Biochemist: The target is the probable transcription termination protein NusA from Thermoplasmatales, perhaps just one domain: MNEITLDNQTIGFIKLFESYTRTNVFECLENEEMVLFVVGEHKLADIFKKHENIIADLKAKINKRIVMAEFSPDLLTFTKNLFYRYGVNEINLIWKDNITNIFVGIAPENIGKAIGKDSRNIKLMRDAISRYFKIKNVIIKQR

The starting design is an 81-residue minibinder: EEEEERRKLAERAREYQEFLDKLMEEAAKNDAELTVRVDDDVSPDGYIIVIVGEINYSDGSVLTFVLVMKDDKVILILLNQ

A model of the two together, with the target as the first chain:
């Protein structure tokens, strides 16, 4: 119950996105500041080409920052896609003792945005990754 | 139908994870550390993914590998050490 009731708002966001773009939404997550739409592989270029104003249009209706990312069956590529707008310079996975940690290298001027106030952005991205992959943490490092 | 496509993509993500699990099993058997990095600047196609990795064994030896994926399928594996 609870998750369905808590997801009523995101169900509405999904319907809005899909009606606007004619493209399926794979995941929709939100926090206080933004809504993340995860779409299928290789979909974003066509979406932006056909709907040049989509970010502004969705923001006007949702009244939150809009972030989009493509899903990838490759964990590191999916992580890179999620952090794309902050300028990913490097992405590494380190595994030891049954613990997987992902390190995302980002230019110093964008680290604050990638983490977000009270870690809100990085937590949302980690949640998105965790729906498809088994990981412990996502760690931003200066690069 | 959207749910089914989403489930199929999640299954492909699981296949990628199963590949990594085999590398992790090798590392675990040898008390080693696995490091994996993505090199995504393959400019000719833009959809080729190069994955570079290392297993760092406790005795200081290193096994390196390069894995090339095209359209989410492994097309090349190179091992060194």
């Amino acid at each position: 119950m609870n998750e369905i009731t808590l997801d009523n708002q995101t169900i509405g966001f999904i319907k809005l996105f899909e009606s606007y773009t004619r493209t399926n939404v794979f995941e929709c997550l939100e926090n206080e500041e933004m809504v993340l739409f995860v779409v299928g592989e290789h979909k974003l270029a066509d979406i932006f080409k056909k709907h040049e104003n989509i970010i502004a249009d969705l923001k006007a209706k949702i009244n939150k920052r809009i972030v989009m990312a493509e899903f990838s069956p490759d964990l590191l590529t999916f992580t890179k896609n999620l952090f794309y707008r902050y300028g990913v310079n490097e992405i590494n996975l380190i595994w030891k003792d049954n613990i997987t940690n992902i390190f995302v290298g980002i230019a110093p001027e964008n680290i604050g945005k990638a983490i977000g106030k009270d870690s809100r952005n990085i937590k949302l991205m980690r949640d998105a990754i965790s729906r498809y992959f088994k990981i412990k943490n996502v760690i931003i490092k200066q690069r | 139908e959207e749910e089914e496509e989403r489930r199929k993509l999640a299954e492909r993500a699981r296949e990628y994870q199963e590949f990594l699990d085999k590398l992790m099993e090798e590392a675990a058997k040898n008390d080693a550390e696995l490091t994996v990095r993505v090199d995504d600047d393959v400019s000719p196609d833009g959809y080729i993914i190069v994955i570079v990795g290392e297993i760092n064994y406790s005795d200081g030896s290193v096994l390196t590998f390069v894995l090339v994926m095209k359209d989410d399928k492994v097309i090349l594996i190179l091992l060194n050490q």

Where do they meet?

Structural biologist: The binder's first helix lies across target F26, P73, D74, F133 and W95, while its first strand pairs with target I91, L93 and W95. All structures and binding effects here are computed, not measured.

Biochemist: The first design swaps binder E5->Q and D31->Q. E5 rests on target F26, and D31 sits near the like-charged target D97. What happens?

Structural biologist: It comes out far behind in the prediction, with no reliable pose. The old contacts don't explain so large a drop.

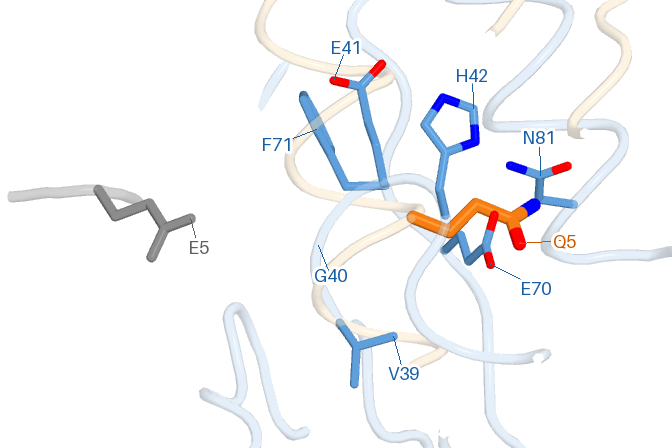
E5->Q laid onto the earlier pose near target G40, E41 and H42, with the old side chain gray, the new one orange and target residues blue. Here and below, any dashes link polar atoms that lie close in one sampled model; the description keeps to bonds found in a majority of the models.

Biochemist: What about E2->N, R12->Q and V38->L? E2 touches target N24, R12 meets E41 and P73, and V38 contacts L76 and I91.

Structural biologist: This comes out ahead in the prediction and becomes the baseline. N2, Q12 and L38 keep target N24, P73 and L76 respectively, but the E41 salt bridge and I91 contacts go. Binder Y16 and Q17 now reach target F133 and K134, perhaps reflecting a better-seated helix.

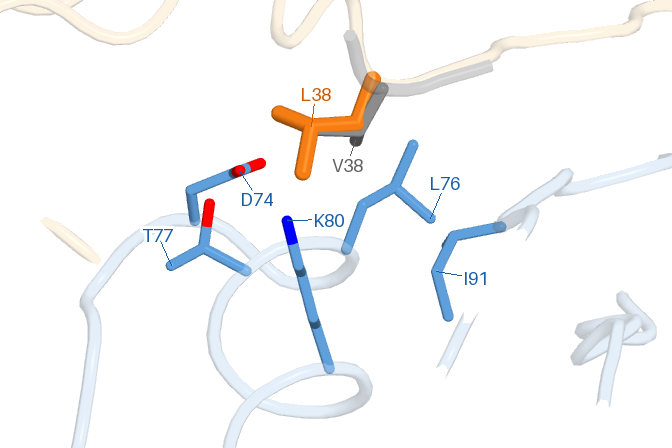
V38->L beside target L76, K80 and I91.

Biochemist: Next are Y16->L and M24->R. Y16 hydrogen-bonds to target D74 and lies against L75 and F133; M24 touches W95.

Structural biologist: The prediction puts it far behind, without a trustworthy pose. Leucine lacks the ring and hydroxyl, and arginine brings charge to an aromatic contact. Either could be responsible.

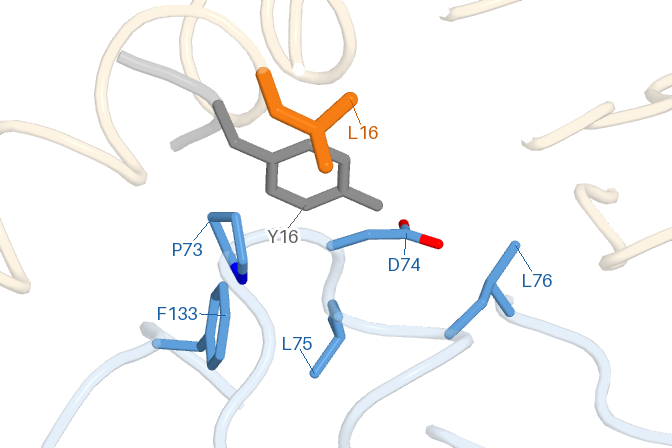
Y16->L near target D74, L75 and F133.

Biochemist: And L34->G alone? L34 leans on target W95 and shares a backbone hydrogen bond with it.

Structural biologist: Far behind in the prediction, with no convincing placement. Glycine can make that bond, but it removes the packing and probably loosens the strand.

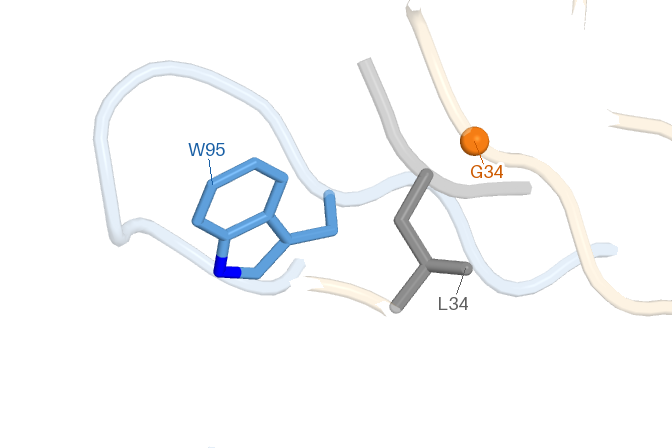
L34->G beside target W95.

Biochemist: Take E3->M, L9->M and L34->V. E3 grazes target N24, L9 covers F26, E41, F71 and P73, and L34 meets W95.

Structural biologist: It comes out about level in the prediction, so the baseline stays. All three positions keep their contacts, suggesting that 9 and 34 accept other sizeable hydrophobic residues.

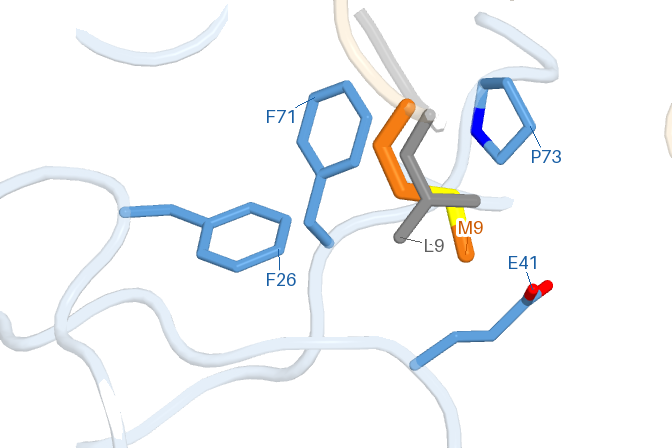
L9->M among target F26, E41, F71 and P73.

Biochemist: How about A32->F and T35->L? A32 brushes target W95, and T35 lies on I94.

Structural biologist: That pair falls behind in the prediction. F32 still only brushes target W95, while L35 touches N92 as well as I94. Binder E33 trades target I94 for a K96 salt bridge. These contacts offer no clear cause.

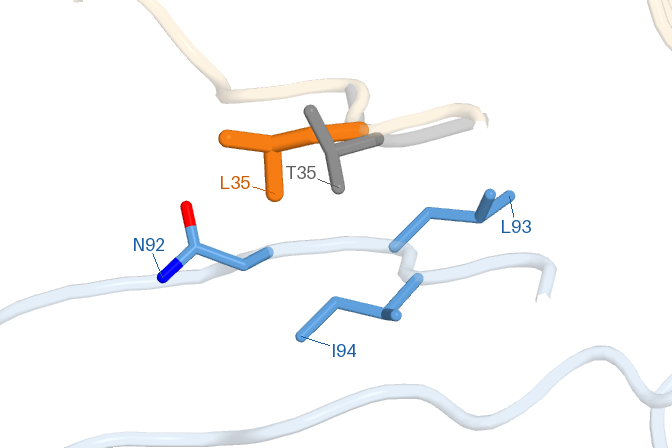
T35->L beside target N92, L93 and I94.

Biochemist: Now N2->H, A13->V and A27->Y. N2 touches target N24, A13 nestles against P73 and F133, and A27 faces W95.

Structural biologist: In the prediction it lands far behind, and the pose is uncertain. Both alanines may occupy spaces too tight for larger residues, though neither swap is isolated.

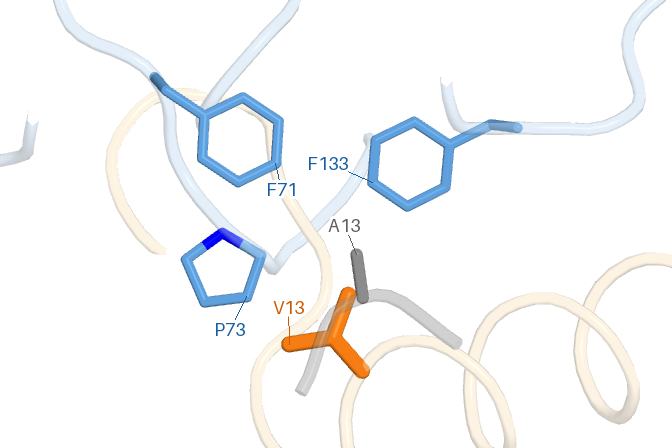
A13->V laid onto the earlier pose near target F71, P73 and F133.

Biochemist: What of A13->P, A27->R and T35->N, where the old residues meet target P73 and F133, W95, and I94 respectively?

Structural biologist: No dependable pose emerges, and it finishes far behind in the prediction. Proline could disrupt the helix, arginine could crowd target W95, and asparagine suits strands less than threonine does.

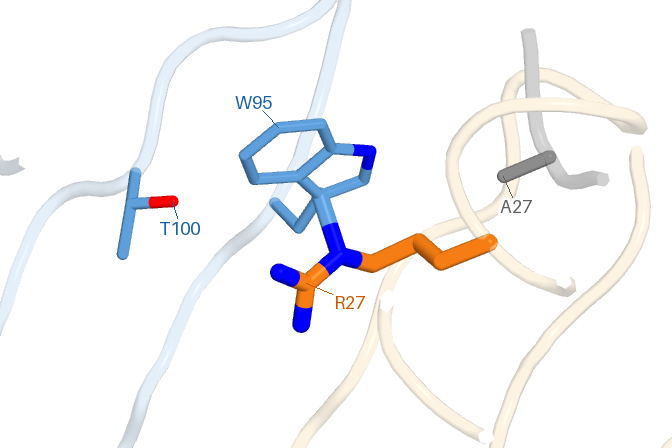
A27->R near target W95 and T100.

Biochemist: Then V36->L alone? V36 packs against target L93 and pairs with its backbone.

Structural biologist: The prediction puts this ahead, making it the baseline. L36 keeps both interactions. Binder L38 gains packing with target K80 and I91, and binder I51 reaches L76, although the helix loses contacts with F133 and K134. The longer side chain probably helps the sheet settle against the target.

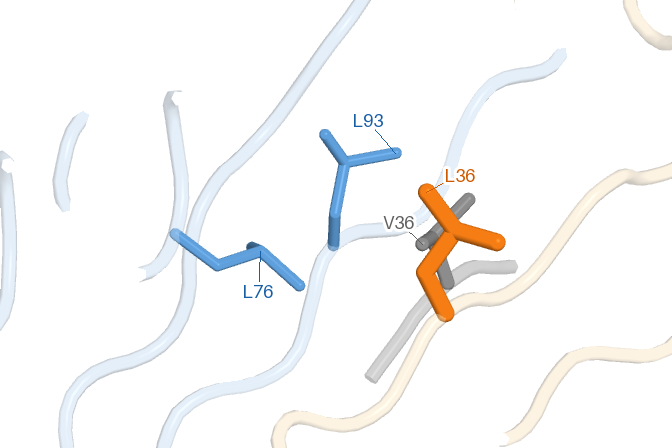
V36->L beside target L76 and L93.

Biochemist: Consider E1->H and A28->K. E1 has no lasting target contact, and A28 touches target W95.

Structural biologist: Together they move ahead in the prediction and are carried forward. H1 skims target N24, and K28 stays on W95, perhaps laying its long hydrocarbon stem along the ring. The helix regains target F133 and K134 and adds Y132. Binder D31 loses both a K96 salt bridge and its unfavorable closeness to D97.

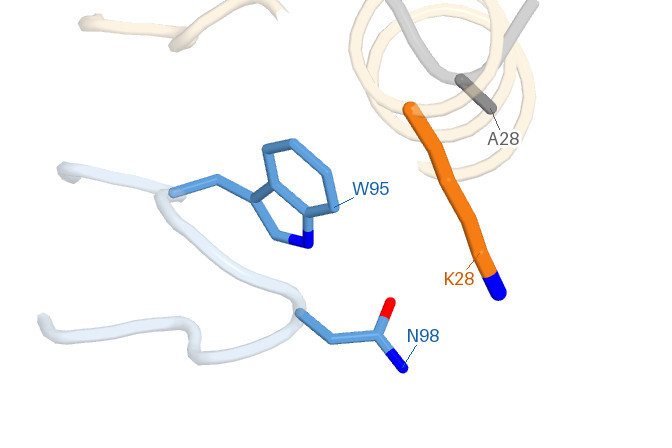
A28->K near target W95 and N98.

Biochemist: What follows from E3->T, M24->I and D40->V? E3 grazes target N24, M24 contacts W95 and T100, and D40 forms a salt bridge with K80.

Structural biologist: This design comes out ahead in the prediction and takes over as baseline. T3 still grazes target N24, I24 keeps only W95, and V40 moves to N89. Binder R6 gains a hydrogen bond to the target F26 backbone. Better packing may offset the lost salt bridge, but no single swap can claim credit.

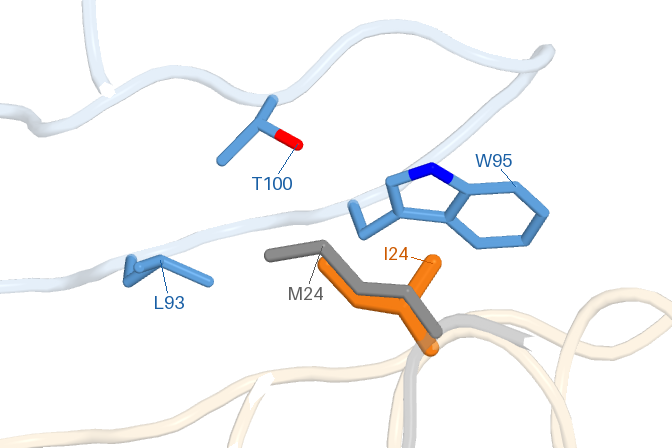
M24->I near target L93, W95 and T100.

Biochemist: Next, T3->Q, E5->T and R6->H. T3 brushes target N24. E5 and R6 both touch F26 and form salt bridges with K43 and E27 respectively; R6 also hydrogen-bonds to Y132 and the F26 backbone.

Structural biologist: It drops far behind in the prediction. Q3 and T5 make no consistent contact. H6 keeps the target F26 packing and Y132 bond, but not the backbone bond. Both salt bridges vanish, a likely cost of shorter, largely uncharged side chains.

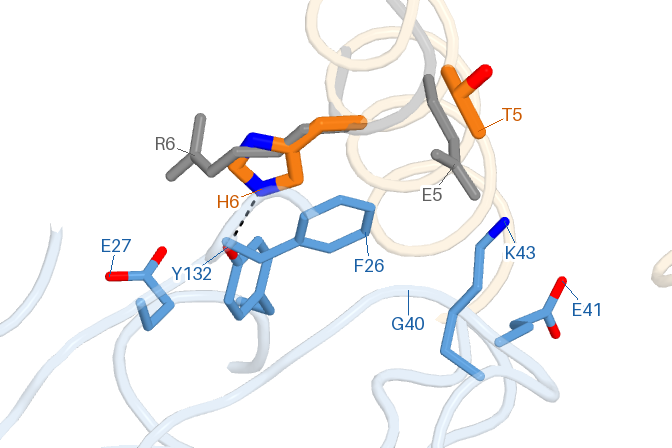
R6->H and E5->T near target F26, E27, K43 and Y132.

Biochemist: And R6->Q with L34->S? R6 has those same target partners, and L34 bonds to the target W95 backbone.

Structural biologist: Far behind in the prediction, with no credible pose. Glutamine cannot form the salt bridge to target E27, and small, polar serine may support the strand poorly.

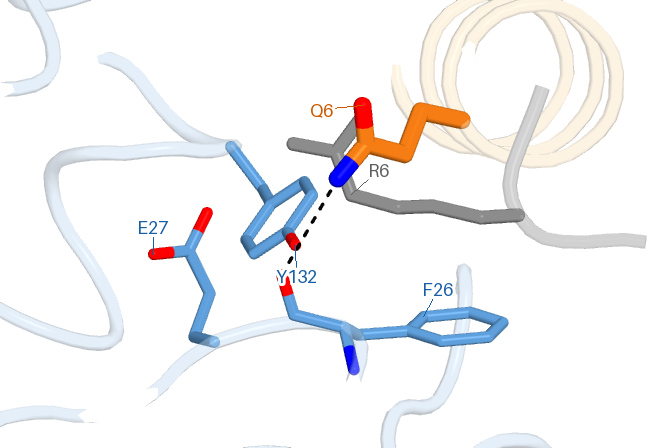
R6->Q near target F26, E27 and Y132.

Biochemist: What about D45->A? That loop residue only just reaches target H42.

Structural biologist: It comes out behind in the prediction. A45 has no regular target contact, and binder L38 loses its packing on target I91, though other contacts form nearby. Aspartate may help shape the binder's loop, but the contacts don't settle it.

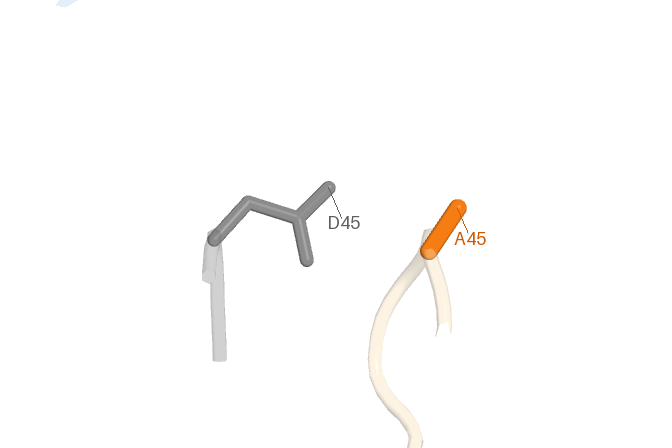
D45->A with the old binder laid onto the new pose and no target residue close enough to draw.

Biochemist: Take Y16->F, K28->Q and M69->K. Y16 bonds to target D74 and touches L75 and F133, K28 lies on W95, and M69 on D74.

Structural biologist: The prediction places it behind. F16 keeps the packing without the hydrogen bond, Q28 stays on target W95, and K69 leaves D74, merely grazing E41 and P73. The reduced hold on D74 is a plausible cause.

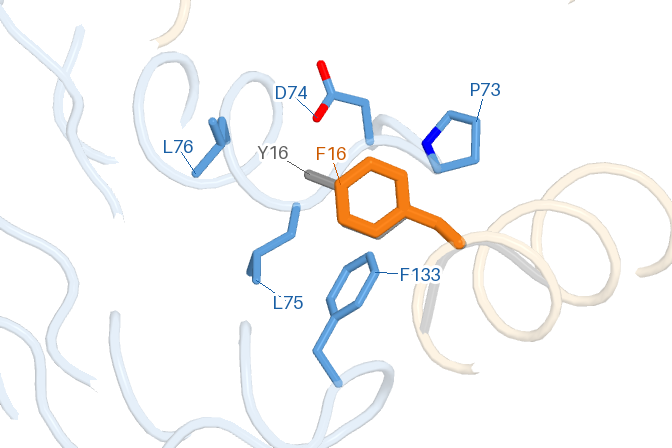
Y16->F near target D74, L75 and F133.

Biochemist: And L34->A alone? In this baseline, L34's only target contact is the backbone bond to W95.

Structural biologist: It ends up far behind in the prediction, lacking a reliable pose. Since alanine has the same backbone, the larger side chain probably steadies the strand or the binder's own core.

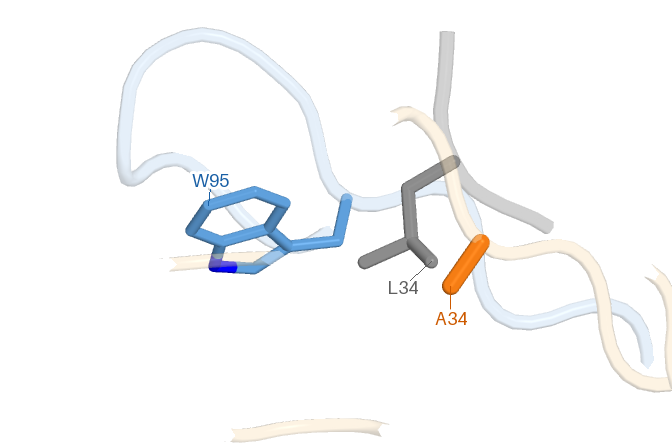
L34->A beside target W95.

Biochemist: How do Y16->L, E33->L and L34->N fare? Y16 meets target D74, L75 and F133, E33 forms a salt bridge with K96, and L34 pairs with W95.

Structural biologist: They come out far behind in the prediction, with no firm placement. The ring and hydroxyl, the charge and a hydrophobic strand residue all disappear together, so any could contribute.

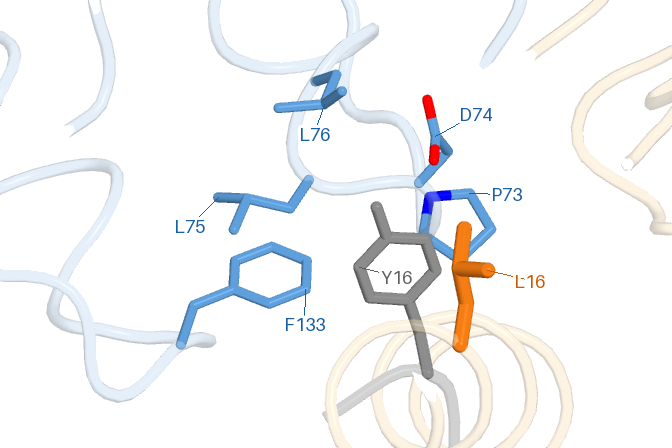
Y16->L laid onto the earlier pose near target D74, L75 and F133.

Biochemist: Which design is best overall?

Structural biologist: The baseline completed by E3->T, M24->I and D40->V. It also carries E1->H, E2->N, R12->Q, A28->K, V36->L and V38->L, and comes out far ahead of the start in the prediction, with a confident interface.

Its sequence is: HNTEERRKLAEQAREYQEFLDKLIEEAKKNDAELTLRLDVDVSPDGYIIVIVGEINYSDGSVLTFVLVMKDDKVILILLNQ

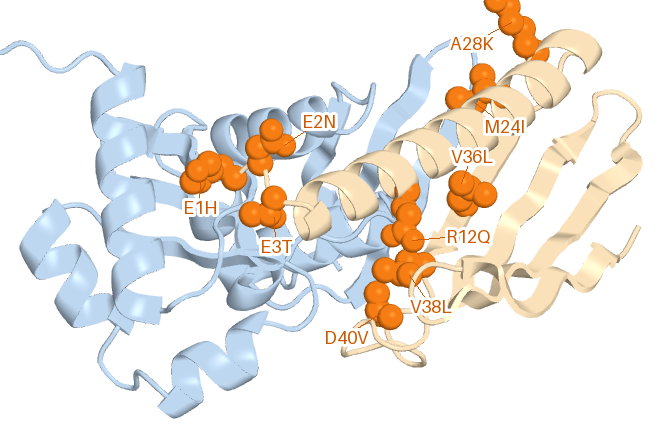
The final complex, with the target pale blue, the binder pale orange and side chains that differ from the start as orange spheres.

Biochemist: So what does this target want from a binder?

Structural biologist: The predictions favor a strand whose positions 34, 36 and 38 pair with target W95, L93 and I91. Leucine suits all three, and valine seems acceptable at 34. Single swaps give the clearest evidence: leucine over valine at 36, no glycine or alanine at 34, and aspartate over alanine at 45.

Combined swaps suggest the rest. On the helix, the predictions favor binder E5 and R6 opposite target K43 and E27, a hydrophobic residue at 9 over F26 and F71, and tyrosine at 16 for D74. Binder I24, A27 and K28 cover target W95. Avoid enlarging the binder's alanines at 13 and 27, removing the charges at 5 and 6, or making 34 polar.